Q: The target is the autoproteolytic subunit of bacterial translesion error-prone DNA polymerase V: MIDTYKILLPLYVSPIQAGFPSPADDYIELELNLNEHLIQNPSATFCVKVKGNSMEGANIHAGDILLVDRSKPATSGKVVVAVLNGEFTVKRLLLTEKGTYLVPEHPAYKPIPISEDSEFQIWGVVTYTIHKH

The starting binder is an antibody Fv: VH: EVQLVESGGGLVQPGGSLRLSCAASGFTLSNYETNWVRQAPGKGLEWVGQINRESFNGTTHYAESVKGRFTISRDDSKNSLYLQMNSLKTEDTAVYYCARSGSEDDIGMLYWGQGTTVTVSS VL: DIVMTQTPLSLSVTPGQPASISCKSSQSLLNLLGESELNWVLQKPGQSPQRLIYEVSDRLSGVPDRFSGSGSGTDFTLKISRVEAEDVGVYYCMQTYDGHTFGQGTKLEIK

In silico complex, binder last:
Amino acid sequence: MIDTYKILLPLYVSPIQAGFPSPADDYIELELNLNEHLIQNPSATFCVKVKGNSMEGANIHAGDILLVDRSKPATSGKVVVAVLNGEFTVKRLLLTEKGTYLVPEHPAYKPIPISEDSEFQIWGVVTYTIHKH
Amino acid sequence: EVQLVESGGGLVQPGGSLRLSCAASGFTLSNYETNWVRQAPGKGLEWVGQINRESFNGTTHYAESVKGRFTISRDDSKNSLYLQMNSLKTEDTAVYYCARSGSEDDIGMLYWGQGTTVTVSS
Amino acid sequence: DIVMTQTPLSLSVTPGQPASISCKSSQSLLNLLGESELNWVLQKPGQSPQRLIYEVSDRLSGVPDRFSGSGSGTDFTLKISRVEAEDVGVYYCMQTYDGHTFGQGTKLEIK
Repeated sequence: MIDTYKILLPLYVSPIQAGFPSPADDYIELELNLNEHLIQNPSATFCVKVKGNSMEGANIHAGDILLVDRSKPATSGKVVVAVLNGEFTVKRLLLTEKGTYLVPEHPAYKPIPISEDSEFQIWGVVTYTIHKH
Repeated sequence: EVQLVESGGGLVQPGGSLRLSCAASGFTLSNYETNWVRQAPGKGLEWVGQINRESFNGTTHYAESVKGRFTISRDDSKNSLYLQMNSLKTEDTAVYYCARSGSEDDIGMLYWGQGTTVTVSS
Repeated sequence: DIVMTQTPLSLSVTPGQPASISCKSSQSLLNLLGESELNWVLQKPGQSPQRLIYEVSDRLSGVPDRFSGSGSGTDFTLKISRVEAEDVGVYYCMQTYDGHTFGQGTKLEIK
């Protein structure tokens, strides 16, 4: 089974914003195909499952699924998946004129400086977090 | 010694194309962020775009004014940076500089070339 | 896009007197480490641009200590404590927080 099959989901606006109730289809803003909405570059997009807690301040929790896009430029402030010295990590990227850092979003962890001696490779930019309740 | 030398500037008509080169010596180009910056006659500096170092997959970024018309590339075997300019407009007339970051680990523009002049005129 | 606004755009200074250039960004340049991503670049007449100061206040090797940078967030200042003839040129602030954007430039002249 391939994902050429379309599933269209109605996207509703909040009735509270409307003030007065109206017929039910007044609440539908559009129909949403999640694949088309979430995946801009399918050939460059992959998923990773989160382990650990270093990104909880960015609302990324263990067991979450991240969508990662290899075609997006990794700029300062983006959440990235990278390999650092043979280990995969998910961190916020910081690029400065004094250096490059992988920044955790958790008070128990410190920014990790990337040096010329580091084996470092960006795998892609995180675009979405899928969190199951 | 770090050196950057731009070339390929000249006179071109509107709608034409031109390819600028930036030859790098004293360092491995693919290990650094590199940028193109231009300066129209009598005007200030304007960032054109950049190419990321290879650890960032060599992705490119462009100023909105040139997006879709200009392409930055790198040839590792020649240690050279290129700016392909298509659909040129008279407002693209400028001196074009290439510039490199200070180290392999940072960003910005510390080392600058001498510039090459592009004139877009009927 | 981040807009950088310099004031003044032109400055005429008696040799030996101080000079001050203001730069404002349209949004905060504070990064996750609490540092601001702001440079100062000088273009002397007939020359390529050269970086003077990075990360607000850090002078490059060879830049005289009469040049100092200050500020944080959105408001930044370059000061020259005693202007000399060699200081003439156009001064640009440049942000490196999100892409790169130059201010309009401030032309410094000796009167």

Where do they meet?

A: Every structure and binding effect here is computed, not measured. Binder residues carry HC or LC for heavy or light chain, numbered sequentially along each; unprefixed residues are the target's.

The site consists of strands and adjoining loops. CDR-H2 lies along F120, Q121 and I122, CDR-H3 makes backbone hydrogen bonds with T96 and T100, and CDR-L1 covers L94, Y101 and V103. Both chains gather around the charged loop residues E97 and K98.

Q: The first trial is HC N57W, in CDR-H2. The asparagine hydrogen-bonds to Q121 and the I122 backbone. Is the variant expected to bind less well than the starting design, our incumbent?

A: Yes, weaker binding is predicted. The variant cannot be placed reliably on the target, so poor accommodation of the bulky ring is only a guess.

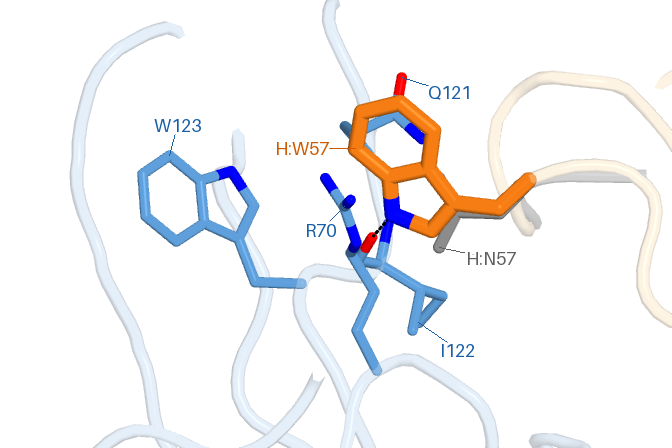
HC N57W, with the old side chain gray, the new one orange, and target R70, Q121, I122 and W123 blue. Throughout, dashed lines are the polar contacts of just the one model drawn; the text follows the consensus of the predictions, so the two can differ.

Q: LC Y97, in CDR-L3, only grazes S76. What's the likely effect of LC Y97F?

A: No real change is predicted. Phenylalanine is just as peripheral, suggesting that the hydroxyl contributes little.

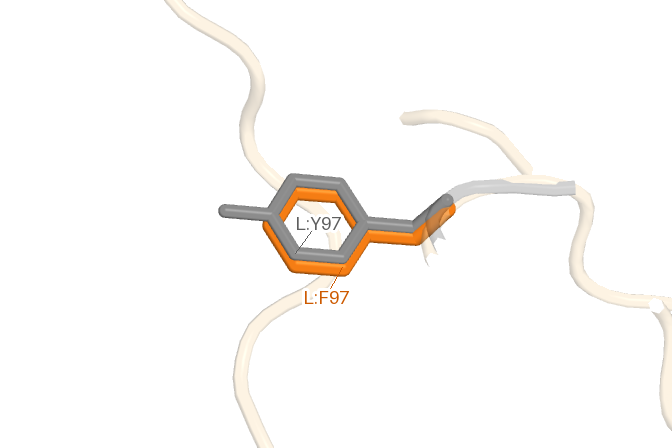
LC Y97F, with no target residue near enough to show.

Q: Imagine the incumbent with only HC D106S, replacing a CDR-H3 aspartate that rests against E97. How would predicted affinity compare?

A: Predicted affinity is higher, and this becomes the incumbent. Serine keeps the contact, and LC E37 no longer sits close to E97. Less negative charge around that target glutamate probably helps.

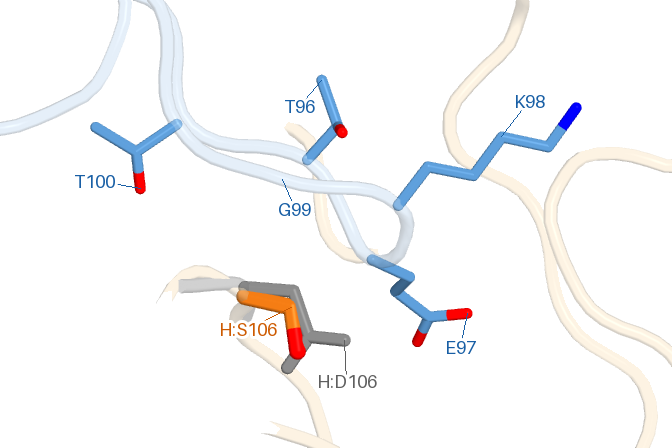
HC D106S beside target residues T96 through T100.

Q: With HC S106Y replacing that new serine against E97, does the binder become less sticky?

A: Yes, far less sticky by prediction, so serine stays. Tyrosine touches K98 and G99 as well as E97, but its ring may crowd the loop.

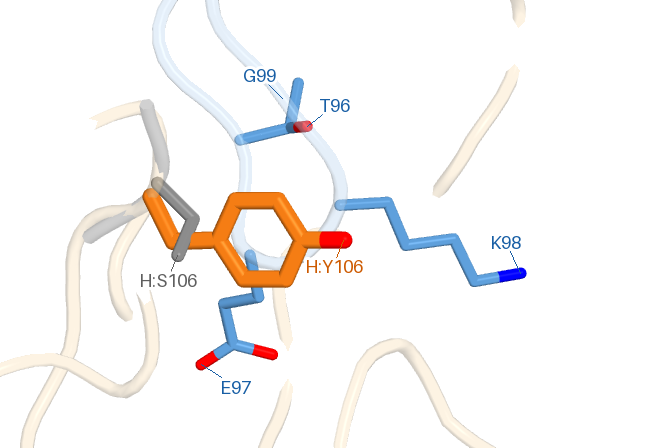
HC S106Y with target T96, E97, K98 and G99.

Q: LC N31, in CDR-L1, lies against L94. How would binding shift with LC N31V?

A: It is expected to weaken. Valine still meets L94, and LC E55 gains a hydrogen bond to the E97 backbone, so the contacts don't explain the loss.

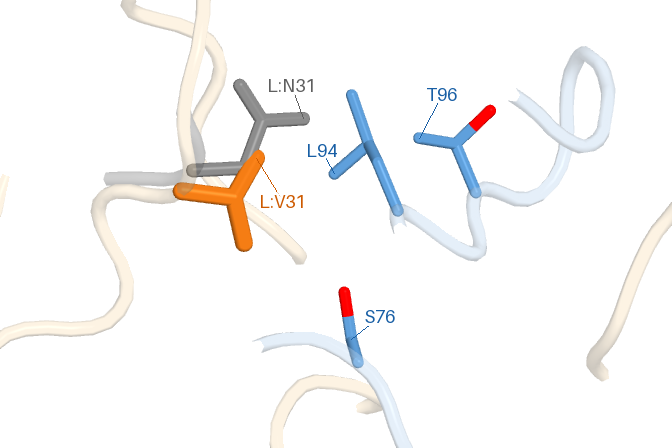
LC N31V near target S76, L94 and T96.

Q: HC N57D puts an acid in place of the amide that bonds to Q121 and I122. Is it expected to bind less well than the incumbent?

A: Yes, a loss is predicted. Aspartate forfeits both hydrogen bonds and only brushes Q121. It matches asparagine in size but lacks its side-chain hydrogen-bond donor, which seems to matter here.

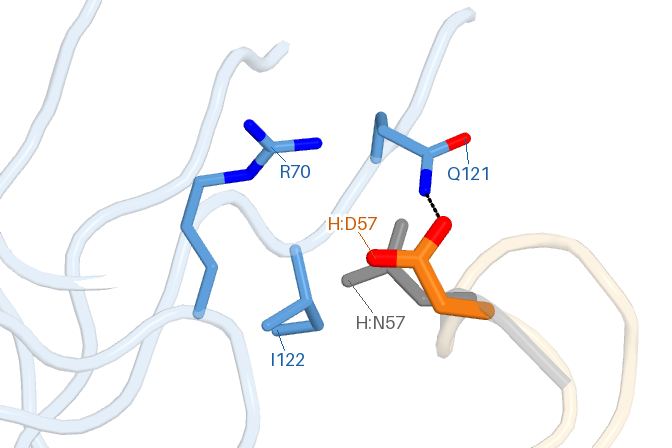
HC N57D with target R70, Q121 and I122.

Q: What's the likely effect of HC N57Y, at that same hydrogen-bonding asparagine?

A: A large predicted loss. Tyrosine bonds to R70, Q121 and the I122 backbone and leans on I122. However, HC E54 loses its backbone hydrogen bond to Q121, and HC S55 leaves F120. Fitting the ring apparently disturbs its neighbours.

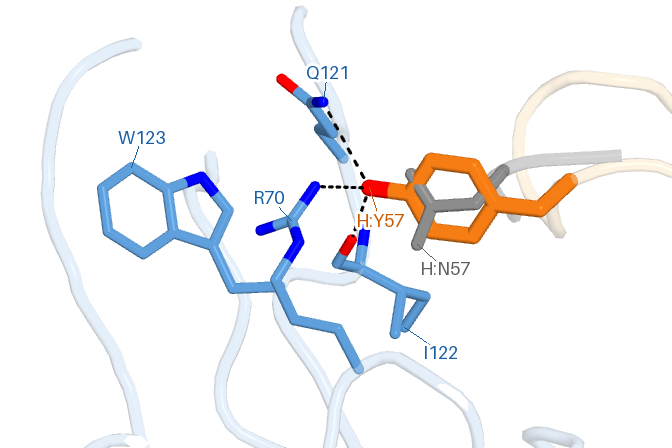
HC N57Y among target R70, Q121, I122 and W123.

Q: Suppose the only swap is LC N31R, at the asparagine touching L94. How would predicted affinity compare?

A: Computed affinity is far lower, with no trustworthy pose to inspect. Since valine also loses, asparagine may help shape CDR-L1 in a way neither replacement can.

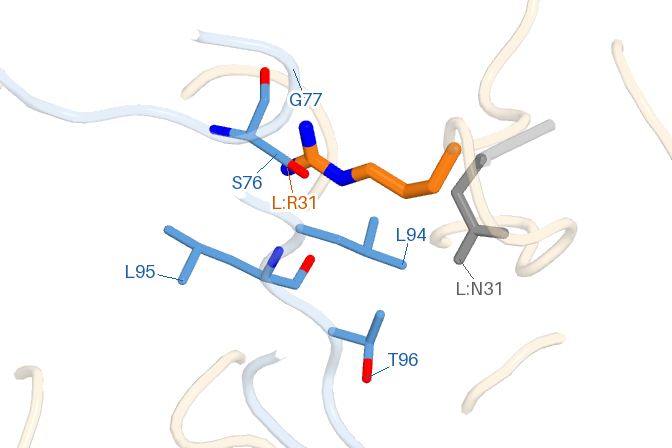
LC N31R laid onto the earlier design's pose, near target S76, G77, L94, L95 and T96.

Q: HC T59, in CDR-H2, sits against P73. Does HC T59Y make the binder less sticky?

A: Yes, it is modelled as less sticky. Tyrosine contacts K72, P73 and A74 and hydrogen-bonds to the R70 and K72 backbones, while LC T96 gains a bond to E97. These added contacts leave the loss unexplained.

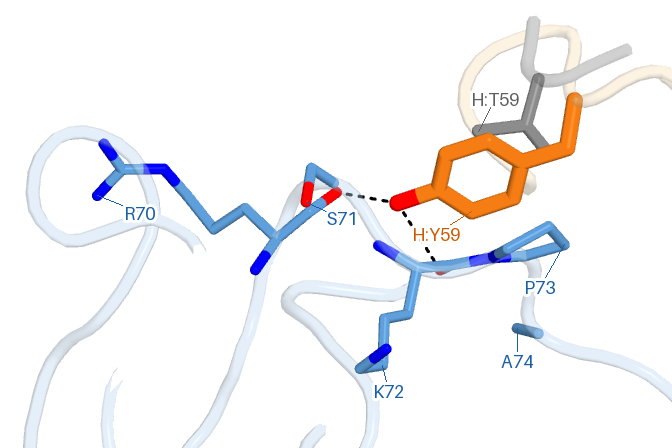
HC T59Y beside target residues R70 through A74.

Q: HC D105, in CDR-H3, bonds through its backbone to T100, touches S115 and E116, and hydrogen-bonds to the E116 backbone. How would binding shift with HC D105M?

A: It is predicted to stay about level, so the incumbent stands. Methionine keeps the T100 bonds and adds contact with I114 but loses the E116 bond. Those changes may cancel.

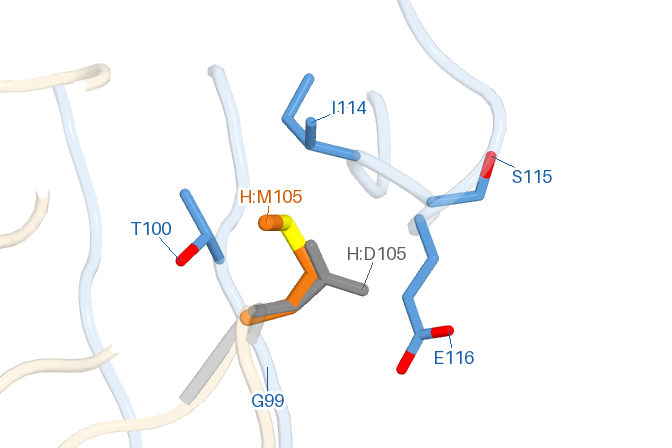
HC D105M with target T100, I114, S115 and E116.

Q: HC D105T replaces the same aspartate, next to T100, S115 and E116. Is this variant expected to bind less well?

A: No, better binding is predicted, and this swap joins HC D106S in the incumbent. Threonine keeps the T100 bonds and touches S115 and E116, without the E116 hydrogen bond. Removing an acid near E116 may help, but methionine does that too, so threonine's compact, branched shape probably matters.

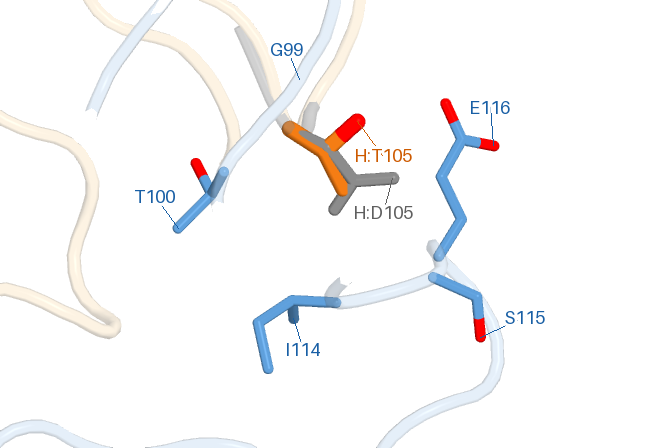
HC D105T with target T100, I114, S115 and E116.

Q: Next door, HC E104 touches E116, bringing like charges together. What's the likely effect of HC E104P?

A: Little change is expected, and glutamate stays. Proline keeps the contact without the repulsion, so removing a like charge does not guarantee a gain.

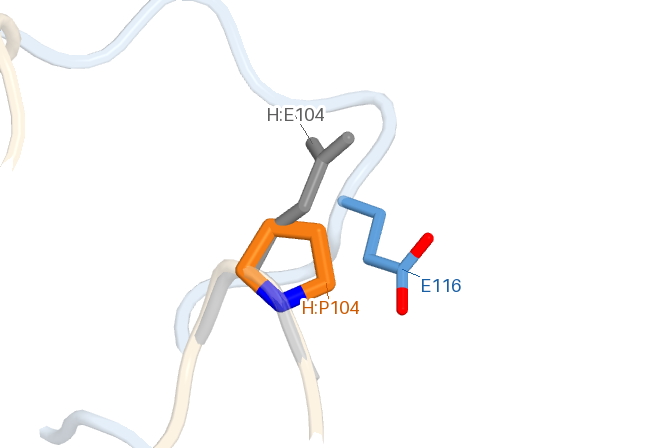
HC E104P beside target E116.

Q: Picture the incumbent with HC N57I, replacing the asparagine bonded to Q121 and I122. How would computed affinity compare?

A: Predicted affinity is lower. Isoleucine nestles against R70, I122 and W123 but makes neither hydrogen bond, and HC E54 loses its backbone bond to Q121. Nonpolar contact seems a poor substitute.

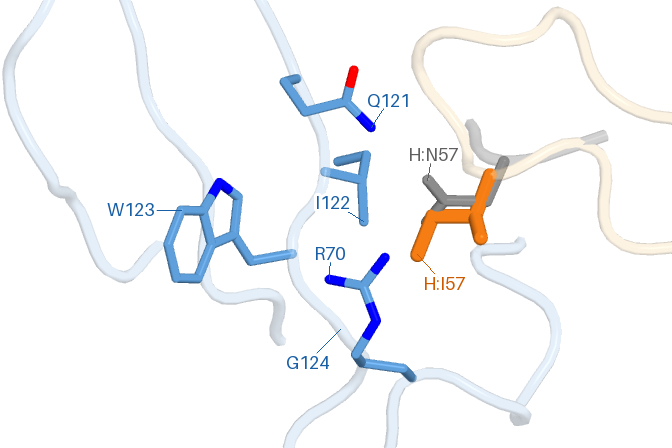
HC N57I among target R70, Q121, I122 and W123.

Q: HC S55, in CDR-H2, touches F120 and bonds through its backbone to Q121 and I122. Is the binder less sticky with HC S55L?

A: Yes, much less in the prediction. The backbone bonds survive, but the F120 contact goes, as does that between HC E104 and E116. Leucine may be too large to settle where serine does.

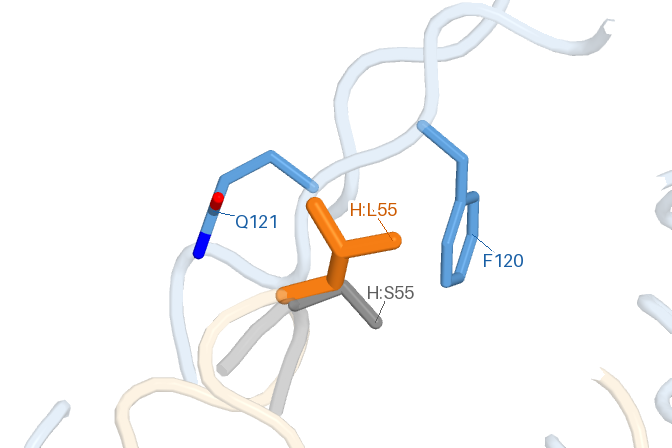
HC S55L with target F120 and Q121.

Q: Its neighbour HC F56 contacts A74, L93, L95, F120 and I122. How would binding shift with HC F56L?

A: It is expected to strengthen, and the swap enters the incumbent. Leucine keeps L95, F120 and I122 while giving up A74 and L93. It may fit this hydrophobic patch with less strain, though the contacts alone don't show why.

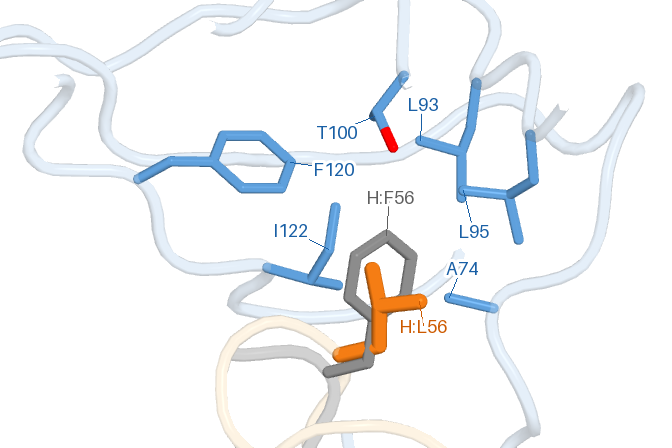
HC F56L among target A74, L93, L95, F120 and I122.

Q: The framework residue LC Y54 rests against E97 and K98. Is the LC Y54N variant expected to bind less well than the incumbent?

A: No, comparable binding is predicted, and the incumbent is kept. Asparagine touches only E97, suggesting that the ring's contact with K98 is dispensable.

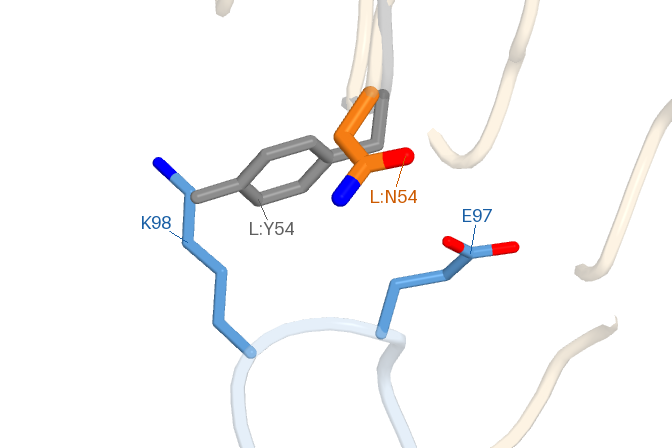
LC Y54N beside target E97 and K98.

Q: LC L33, in CDR-L1, meets L94, Y101 and P111. What's the likely effect of LC L33I?

A: Essentially none is predicted, so leucine stays. Isoleucine reaches the same residues, and the patch appears to accept either shape.

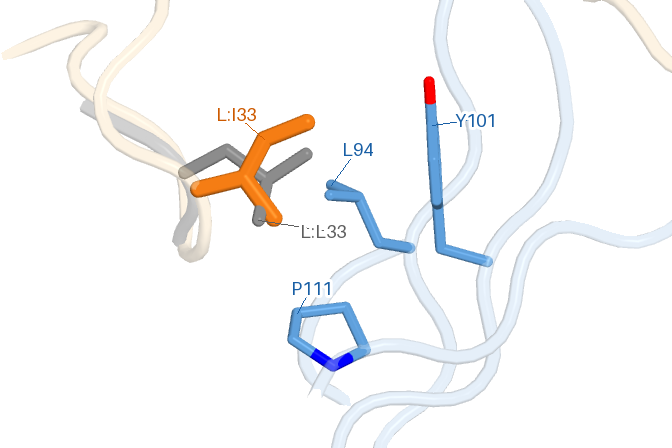
LC L33I with target L94, Y101 and P111.

Q: Which design comes out best overall?

A: The one carrying HC F56L/D105T/D106S. It is predicted to bind far better than the start, with a confidently modelled interface.

Its sequence is: VH: EVQLVESGGGLVQPGGSLRLSCAASGFTLSNYETNWVRQAPGKGLEWVGQINRESLNGTTHYAESVKGRFTISRDDSKNSLYLQMNSLKTEDTAVYYCARSGSETSIGMLYWGQGTTVTVSS VL: DIVMTQTPLSLSVTPGQPASISCKSSQSLLNLLGESELNWVLQKPGQSPQRLIYEVSDRLSGVPDRFSGSGSGTDFTLKISRVEAEDVGVYYCMQTYDGHTFGQGTKLEIK

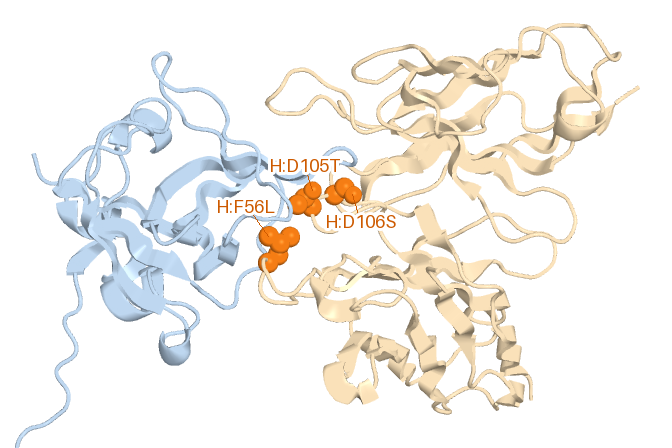
The whole final complex, with the target pale blue, the binder pale orange and the side chains of HC F56L/D105T/D106S as orange spheres.

Q: What does this target want from a binder?

A: Along target F120 to I122, the predictions favor a closely fitted CDR-H2: a small serine at HC 55, leucine at HC 56 for the hydrophobic patch, and asparagine's hydrogen-bonding amide at HC 57. In CDR-H3 they favor small, uncharged side chains near target E116 and E97, namely threonine at HC 105 and serine at HC 106. Around target L94, they favor asparagine at LC 31 and either leucine or isoleucine at LC 33.

The modelled interface also includes HC I107 against L95 and T96, HC R53 bonded to T100, LC L32 against V103, and salt bridges from LC R51 to E97 and LC D58 to K98, though no trial tests these.

The predictions argue against bulk at HC 55, HC 59 and HC 106, aromatic, acidic or aliphatic replacements at HC 57, and valine or arginine at LC 31. Extra contacts alone are a poor guide: each tyrosine introduced touches more of the target, yet is predicted to bind less well.